# Mutating a nanobody against a Methylobacter PqqD family chaperone

An aspartate stands out among the alanines and leucines of one helix in the target, the HPr-rel-A system PqqD family peptide chaperone from Methylobacter. Every structure and effect described here is computed, and none is measured.

Target sequence: MSPPGAGDSGDQAGAMRREPVIRVPDNGVLLYRCWEDEYVFYHPATGDTHLFDQASADLILAVSAQPLSRAALLKRLSASLKSLTDQKIEQFLDELLMKCGQSGLLEVGEG

Starting nanobody: EVQLQASGGGFVQPGGSLRLSCAASGSTFKVAAVGWFRQAPGKEREFVSAIIGGVISDSYYADSVKGRFTISRDNSKNTVYLQMNSLRAEDTATYYCAPGYWSGGRYRPYYWGQGTQVTVSS

Numbering is sequential along each chain and follows no antibody scheme. Each step mutates the parent, the best design so far, and is compared with it.

## Step 1: Thr28Lys and Ile56Val

Thr28Lys in CDR1 and Ile56Val in CDR2 are predicted to weaken binding. Neither this variant nor the starting nanobody can be placed reliably on the target, so contacts offer no explanation. The start remains the parent.

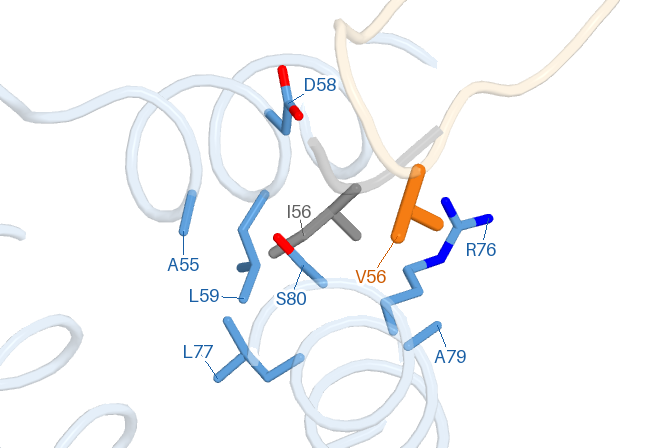
Ile56Val, old side chain gray and new orange, with target residues including Asp58, Leu59 and Leu77 in blue. Dashes in these pictures mark polar contacts in a single prediction; the text follows the consensus of the predictions, so the two can differ.

## Step 2: Gly54Lys and Trp102Phe

With Gly54Lys in CDR2 and Trp102Phe in CDR3, the modelled interface improves, and both are kept. A credible pose emerges: Lys54 lies against target Gln54 and hydrogen-bonds through its backbone to target Asp58, while Phe102 rests on target Ala65. Either mutation could be responsible.

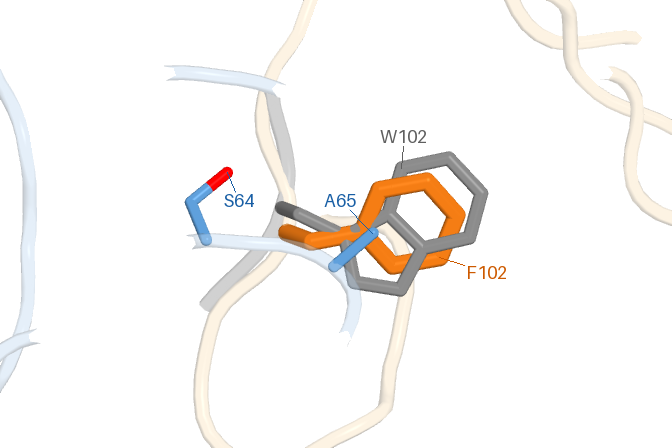
Trp102Phe beside target Ser64 and Ala65.

## Step 3: Ala32His and Phe102Ile

The variant carrying Ala32His in CDR1 and Phe102Ile is predicted to bind far more weakly and is dropped. In the parent, Ala32 meets target Tyr39 and Phe102 meets target Ala65; the variant has no reliable pose. Histidine may crowd the tyrosine, or isoleucine may replace a flat ring poorly.

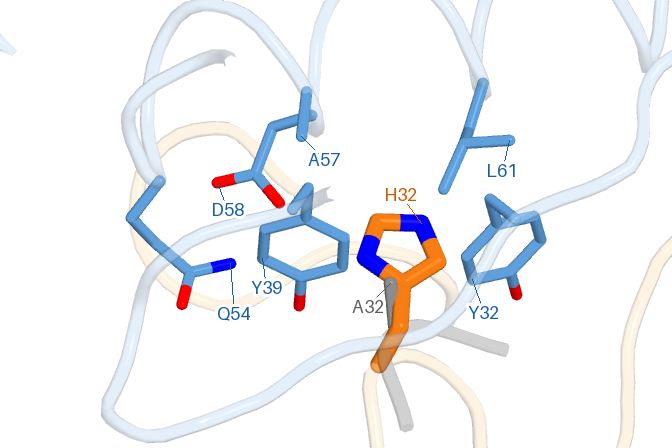
Ala32His among target residues including Tyr32, Tyr39 and Leu61.

## Step 4: Ile52Val, Val55Ile and Tyr107Phe

Ile52Val and Val55Ile in CDR2, with Tyr107Phe in CDR3, are predicted to strengthen binding, giving a new parent. Val52 retains target Leu61 but gives up Ala62. Ile55, like valine, touches target Gln54 and makes backbone hydrogen bonds to target Asp58 and Ser80. Neither ring at 107 has a lasting target contact, and the source of the gain is unclear.

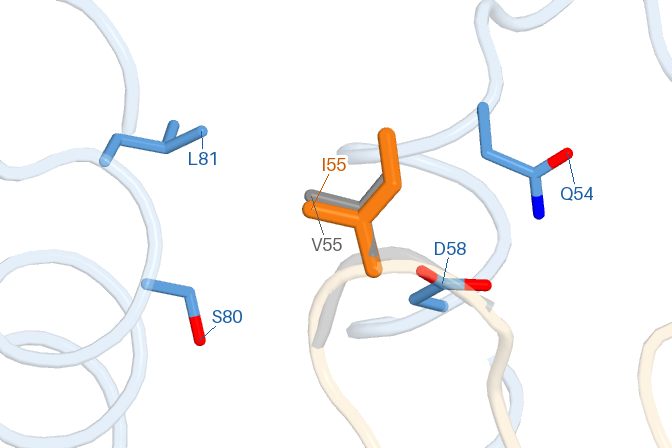
Val55Ile with target Gln54, Asp58, Ser80 and Leu81.

## Step 5: Gly100Ile

Gly100Ile in CDR3 leaves predicted binding about the same, so the parent stays. Glycine's backbone hydrogen bond to target Tyr32 gives way to a glancing contact. Meanwhile, binder Tyr60 gains a hydrogen bond to target Gln66, and binder Phe107 reaches target Ala65. The changes may offset each other.

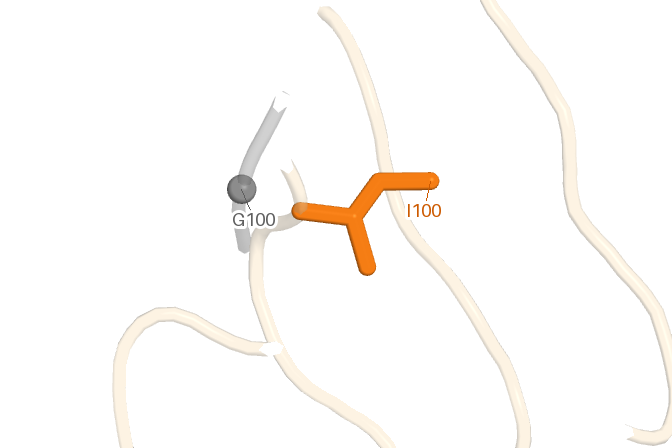
Gly100Ile, with no target residue near enough to draw.

## Step 6: Ala33Leu, Val52Leu and Phe102Trp

The modelled interface deteriorates with Ala33Leu in CDR1, Val52Leu and Phe102Trp, and none is kept. Position 33 goes from grazing target Tyr32 to a backbone hydrogen bond with it. Leu52 adds target Ala62, binder Ile55 adds target Ala55, and Trp102 covers target Ser64 and Ala65 as phenylalanine does. These added contacts do not explain the decline.

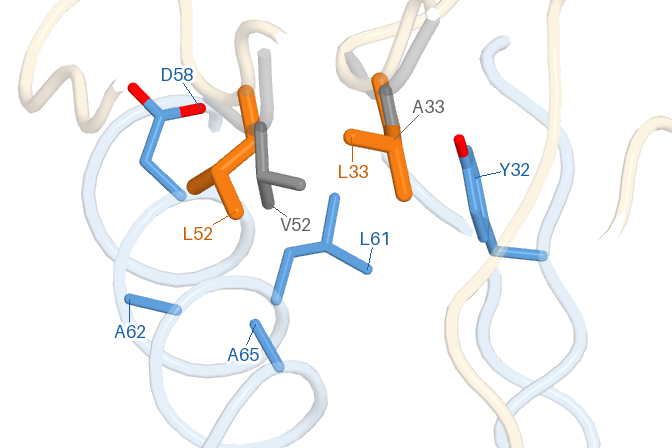
Val52Leu and Ala33Leu near target Tyr32, Leu61 and Ala62.

## Step 7: Ile56Ala

Ile56Ala alone is predicted to weaken binding greatly. The parent's Ile56 nestles between two helical stretches of the target, touching Ala55, Asp58 and Leu59 on one and Arg76, Leu77 and Ser80 on the other. With alanine, no dependable pose remains, suggesting that hydrophobic bulk in this pocket anchors the nanobody. Isoleucine stays.

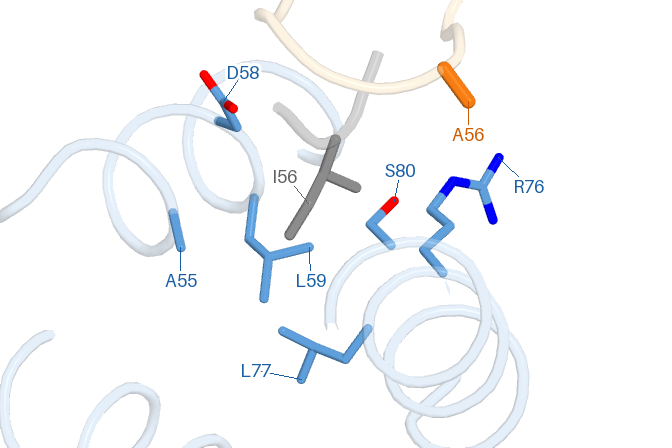
Ile56Ala laid onto the parent's pose, with target Ala55, Leu59 and Leu77.

## Step 8: Lys30Ser

With Lys30Ser in CDR1, the nanobody is predicted to bind more tightly and becomes the parent. Lysine leans on target Cys34, whereas serine only brushes Cys34 and Tyr39 on the target's strands. A long, charged side chain may cost more to confine here than its packing repays.

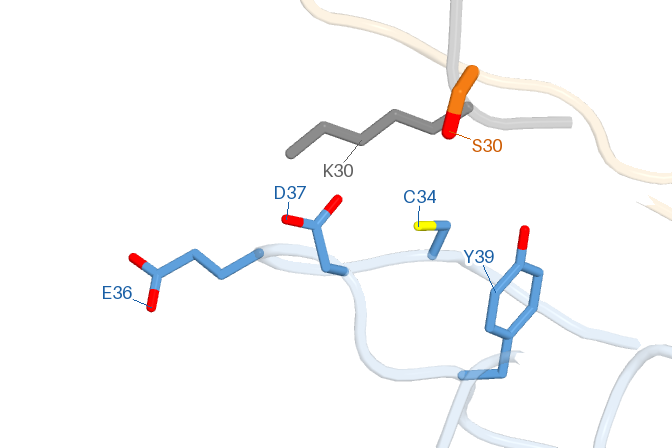
Lys30Ser near target Cys34, Glu36, Asp37 and Tyr39.

## Step 9: Ser30Trp

Ser30Trp is predicted to weaken binding, so serine stays. Despite its size, tryptophan makes the same faint contacts with target Cys34 and Tyr39. Together with the lysine result, this suggests that a small residue suits the position.

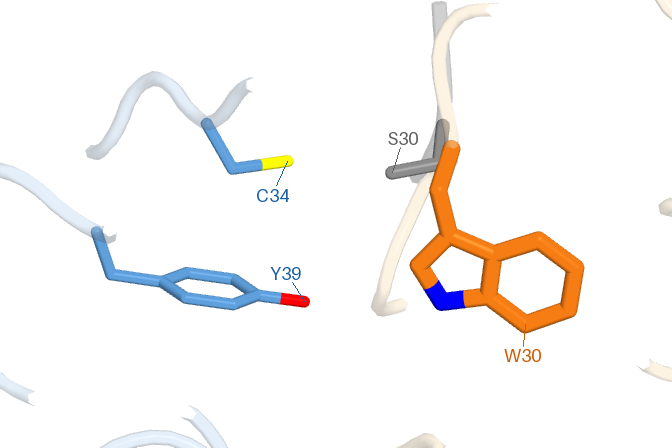
Ser30Trp beside target Cys34 and Tyr39.

## Step 10: Ala33Val and Tyr101Pro

The modelled interface improves greatly with Ala33Val in CDR1 and Tyr101Pro in CDR3, and both carry forward. Val33 still grazes target Tyr32 and now Leu61 too, while Pro101 keeps tyrosine's contact with target Val29.

Elsewhere, binder Gly104 gains backbone-to-backbone hydrogen bonds with target Ser64 and Ala65, and framework Tyr60 hydrogen-bonds to target Gln66. Binder Tyr110 loses its bond to the backbone of target Leu30. Proline restricts backbone rotation and may hold CDR3 in a useful shape, but its share cannot be separated from valine's.

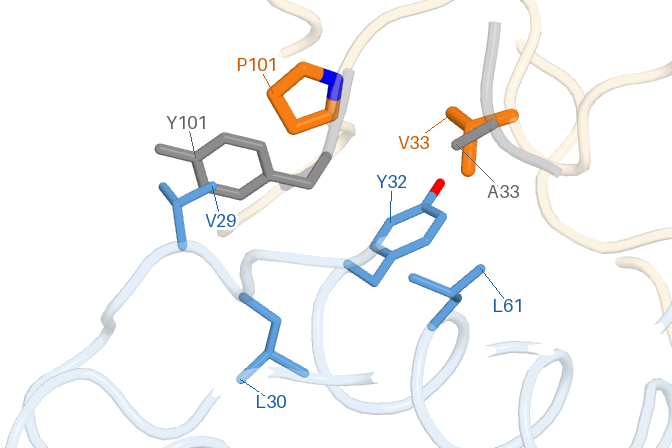
Tyr101Pro and Ala33Val with target Val29, Leu30, Tyr32 and Leu61.

## Step 11: Val52Tyr and Phe102Leu

Val52Tyr with Phe102Leu is predicted to weaken binding sharply, and the parent stands. Tyr52 extends beyond target Leu61 to Ala65, formerly the partner of binder Phe102, while Leu102 finds no stable contact. The pose shifts, breaking the salt bridge from binder Lys54 to target Asp37 and parting binder Pro101 and Gly104 from target Val29 and Ser64, respectively. The bulky tyrosine may act as a wedge.

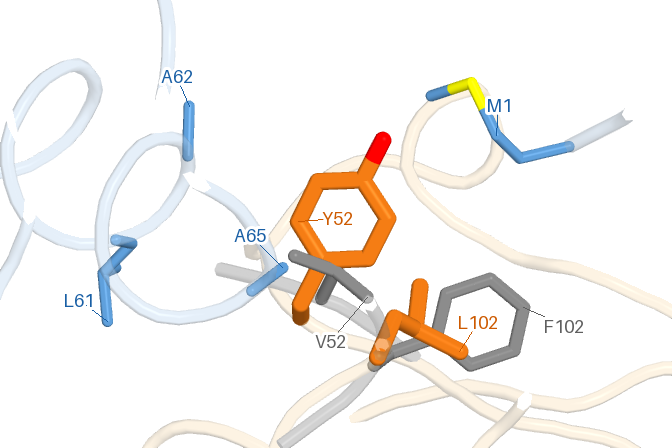
Val52Tyr and Phe102Leu near target Leu61, Ala62 and Ala65, with the parent laid onto the new pose.

## Step 12: Ile56Met

The Ile56Met variant is predicted to bind more weakly and is set aside. Methionine touches the same pocket residues, and binder Ala32 and Val33 gain contacts. However, hydrogen bonds from binder Ile55 to target Ser80 and binder Gly104 to target Ser64 disappear, as does the packing of binder Asp58 against target Arg76. Branched, less flexible isoleucine may seat the loop better.

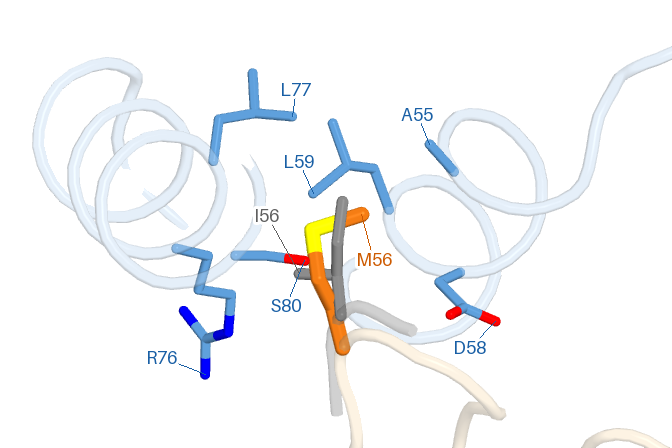
Ile56Met among target Ala55, Asp58, Leu59, Arg76, Leu77 and Ser80.

## Step 13: Lys54Phe, Ile55Lys and Ser103Thr

Under Lys54Phe, Ile55Lys and the CDR3 mutation Ser103Thr, the modelled interface deteriorates severely; all are dropped. In a shifted pose, position 54 trades its salt bridge for a largely nonpolar patch including target Tyr32, Tyr39 and Leu61. Position 55 loses its packing and hydrogen bonds, while 103 still only skims the target. Binder Ile56 separates from target Ala55 and Leu77, so a dislodged anchor may contribute.

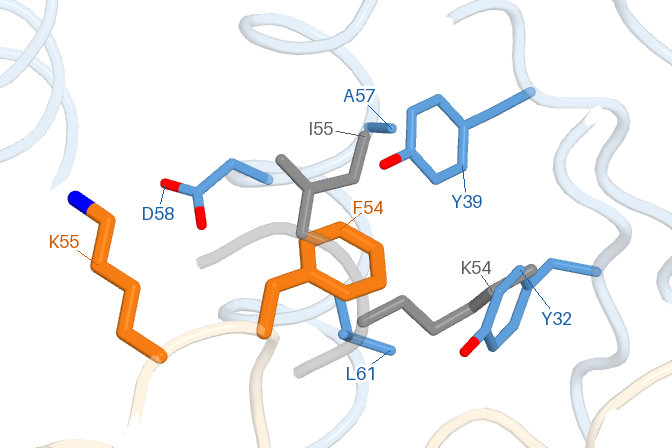
Lys54Phe and Ile55Lys near target Tyr32, Tyr39 and Leu61, with the parent laid onto the new pose.

## Step 14: Ile56Leu, Phe102Leu and Gly105Glu

Combining Ile56Leu, Phe102Leu and Gly105Glu gives a design predicted to bind much more weakly, which is not kept. Leu56 no longer reaches target Arg76, and Glu105 in CDR3 lacks glycine's backbone bond to target Ala65. Although Leu102 gains backbone hydrogen bonds to target Ser64 and Ala65, the salt bridge to target Asp37 and the packing against target Val29 vanish. No single mutation can be blamed.

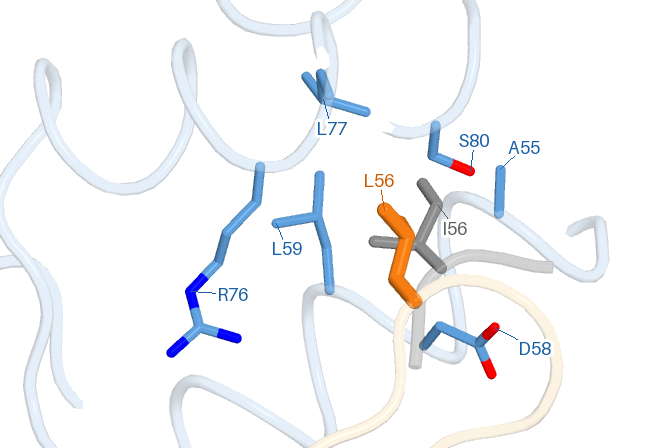
Ile56Leu among target residues including Leu59, Arg76 and Leu77.

## Step 15: Ile55Leu and Asp58Ser

Predicted binding is essentially unchanged by Ile55Leu and Asp58Ser in CDR2, and the parent is retained. Leu55 keeps target Gln54 and Asp58 but loses the bond to Ser80. Binder Ser58 replaces a salt bridge to target Arg76 with a hydrogen bond, so that charge pair appears dispensable here. A new backbone bond from binder Phe102 to target Ala65 may compensate.

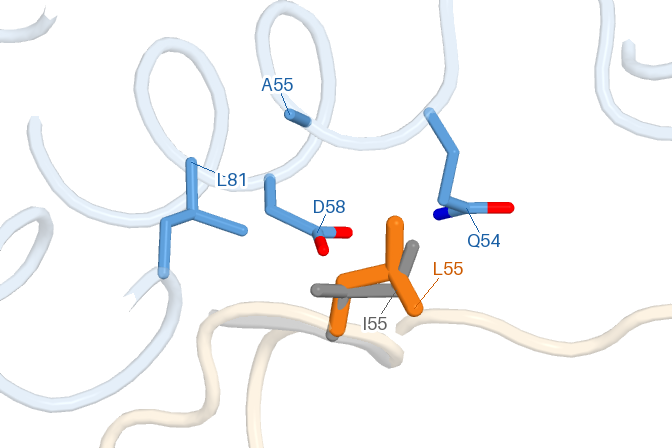
Ile55Leu with target Gln54, Ala55, Asp58 and Leu81.

## Step 16: Gly53Arg, Ile55Thr and Ile56Ser

Gly53Arg, Ile55Thr and Ile56Ser are predicted to weaken binding drastically and are discarded. Arginine replaces a glycine that skims target Asp58, both packed isoleucines become smaller and polar, and the pose becomes uncertain. Given the alanine result, shrinking binder position 56 could be enough.

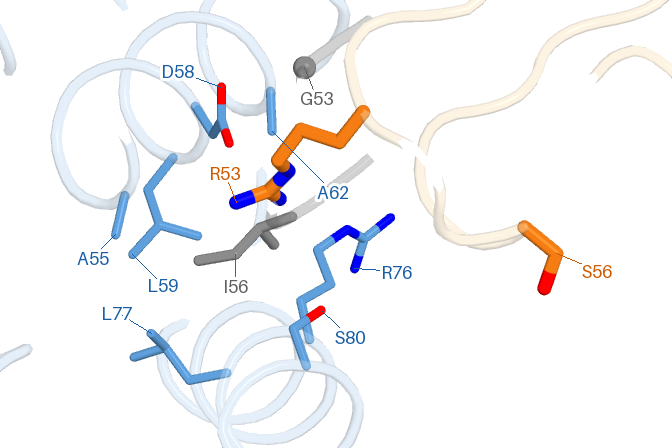
Ile56Ser and Gly53Arg laid onto the parent's pose, near target Asp58, Leu59 and Leu77.

## Step 17: Val33Tyr

With Val33Tyr, the modelled interface deteriorates greatly, so valine stays. Tyrosine presses against target Leu61, which valine only grazes. Binder Ala32 loses target Tyr39, binder Pro101 loses target Val29, and binder Gly104 loses its bond to target Ala65. The ring probably needs more room than this spot allows.

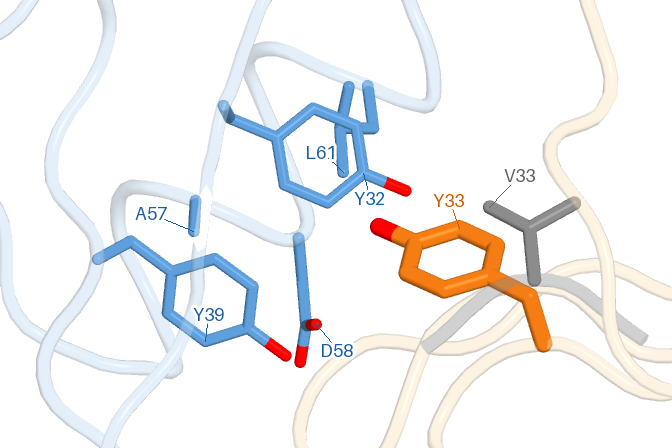
Val33Tyr among target residues including Tyr32, Tyr39 and Leu61.

## The resulting design

The best design is the one from step 10, predicted to bind far more tightly than the start, with a confidently modelled interface. It carries Lys30Ser, Ala33Val, Ile52Val, Gly54Lys, Val55Ile, Tyr101Pro, Trp102Phe and Tyr107Phe.

Final sequence: EVQLQASGGGFVQPGGSLRLSCAASGSTFSVAVVGWFRQAPGKEREFVSAIVGKIISDSYYADSVKGRFTISRDNSKNTVYLQMNSLRAEDTATYYCAPGPFSGGRFRPYYWGQGTQVTVSS

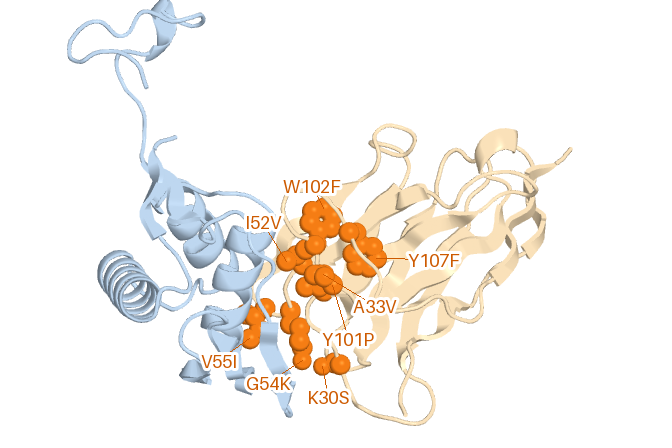
The final complex, target pale blue and binder pale orange, with side chains that differ from the start as orange spheres.

## What this target wants from a binder

The predictions favor isoleucine at binder position 56, filling the pocket around target Leu59 and Leu77; methionine does worse and alanine far worse. The CDR2 backbone from 54 to 56 hydrogen-bonds to target Asp58, with binder Lys54 paired to target Asp37 and a branched hydrophobic residue at 55 against target Gln54. The salt bridge to target Arg76 seems less important.

In CDR3, the favored arrangement sets Pro101 against target Val29 and Phe102 against target Ala65, while Gly104 and Gly105 bond to the backbone at that helix's end and framework Tyr60 reaches target Gln66. Support for these residues comes from contacts and combined mutations, so their individual roles are less certain.

The models also prefer modest side chains on the binder at Ser30, Ala32, Val33 and Val52. They argue against large rings at 30 and 33, and possibly at 32 and 52, and against making 55 and 56 polar. Extra local contact is a poor trade when it disturbs the rest of the modelled interface.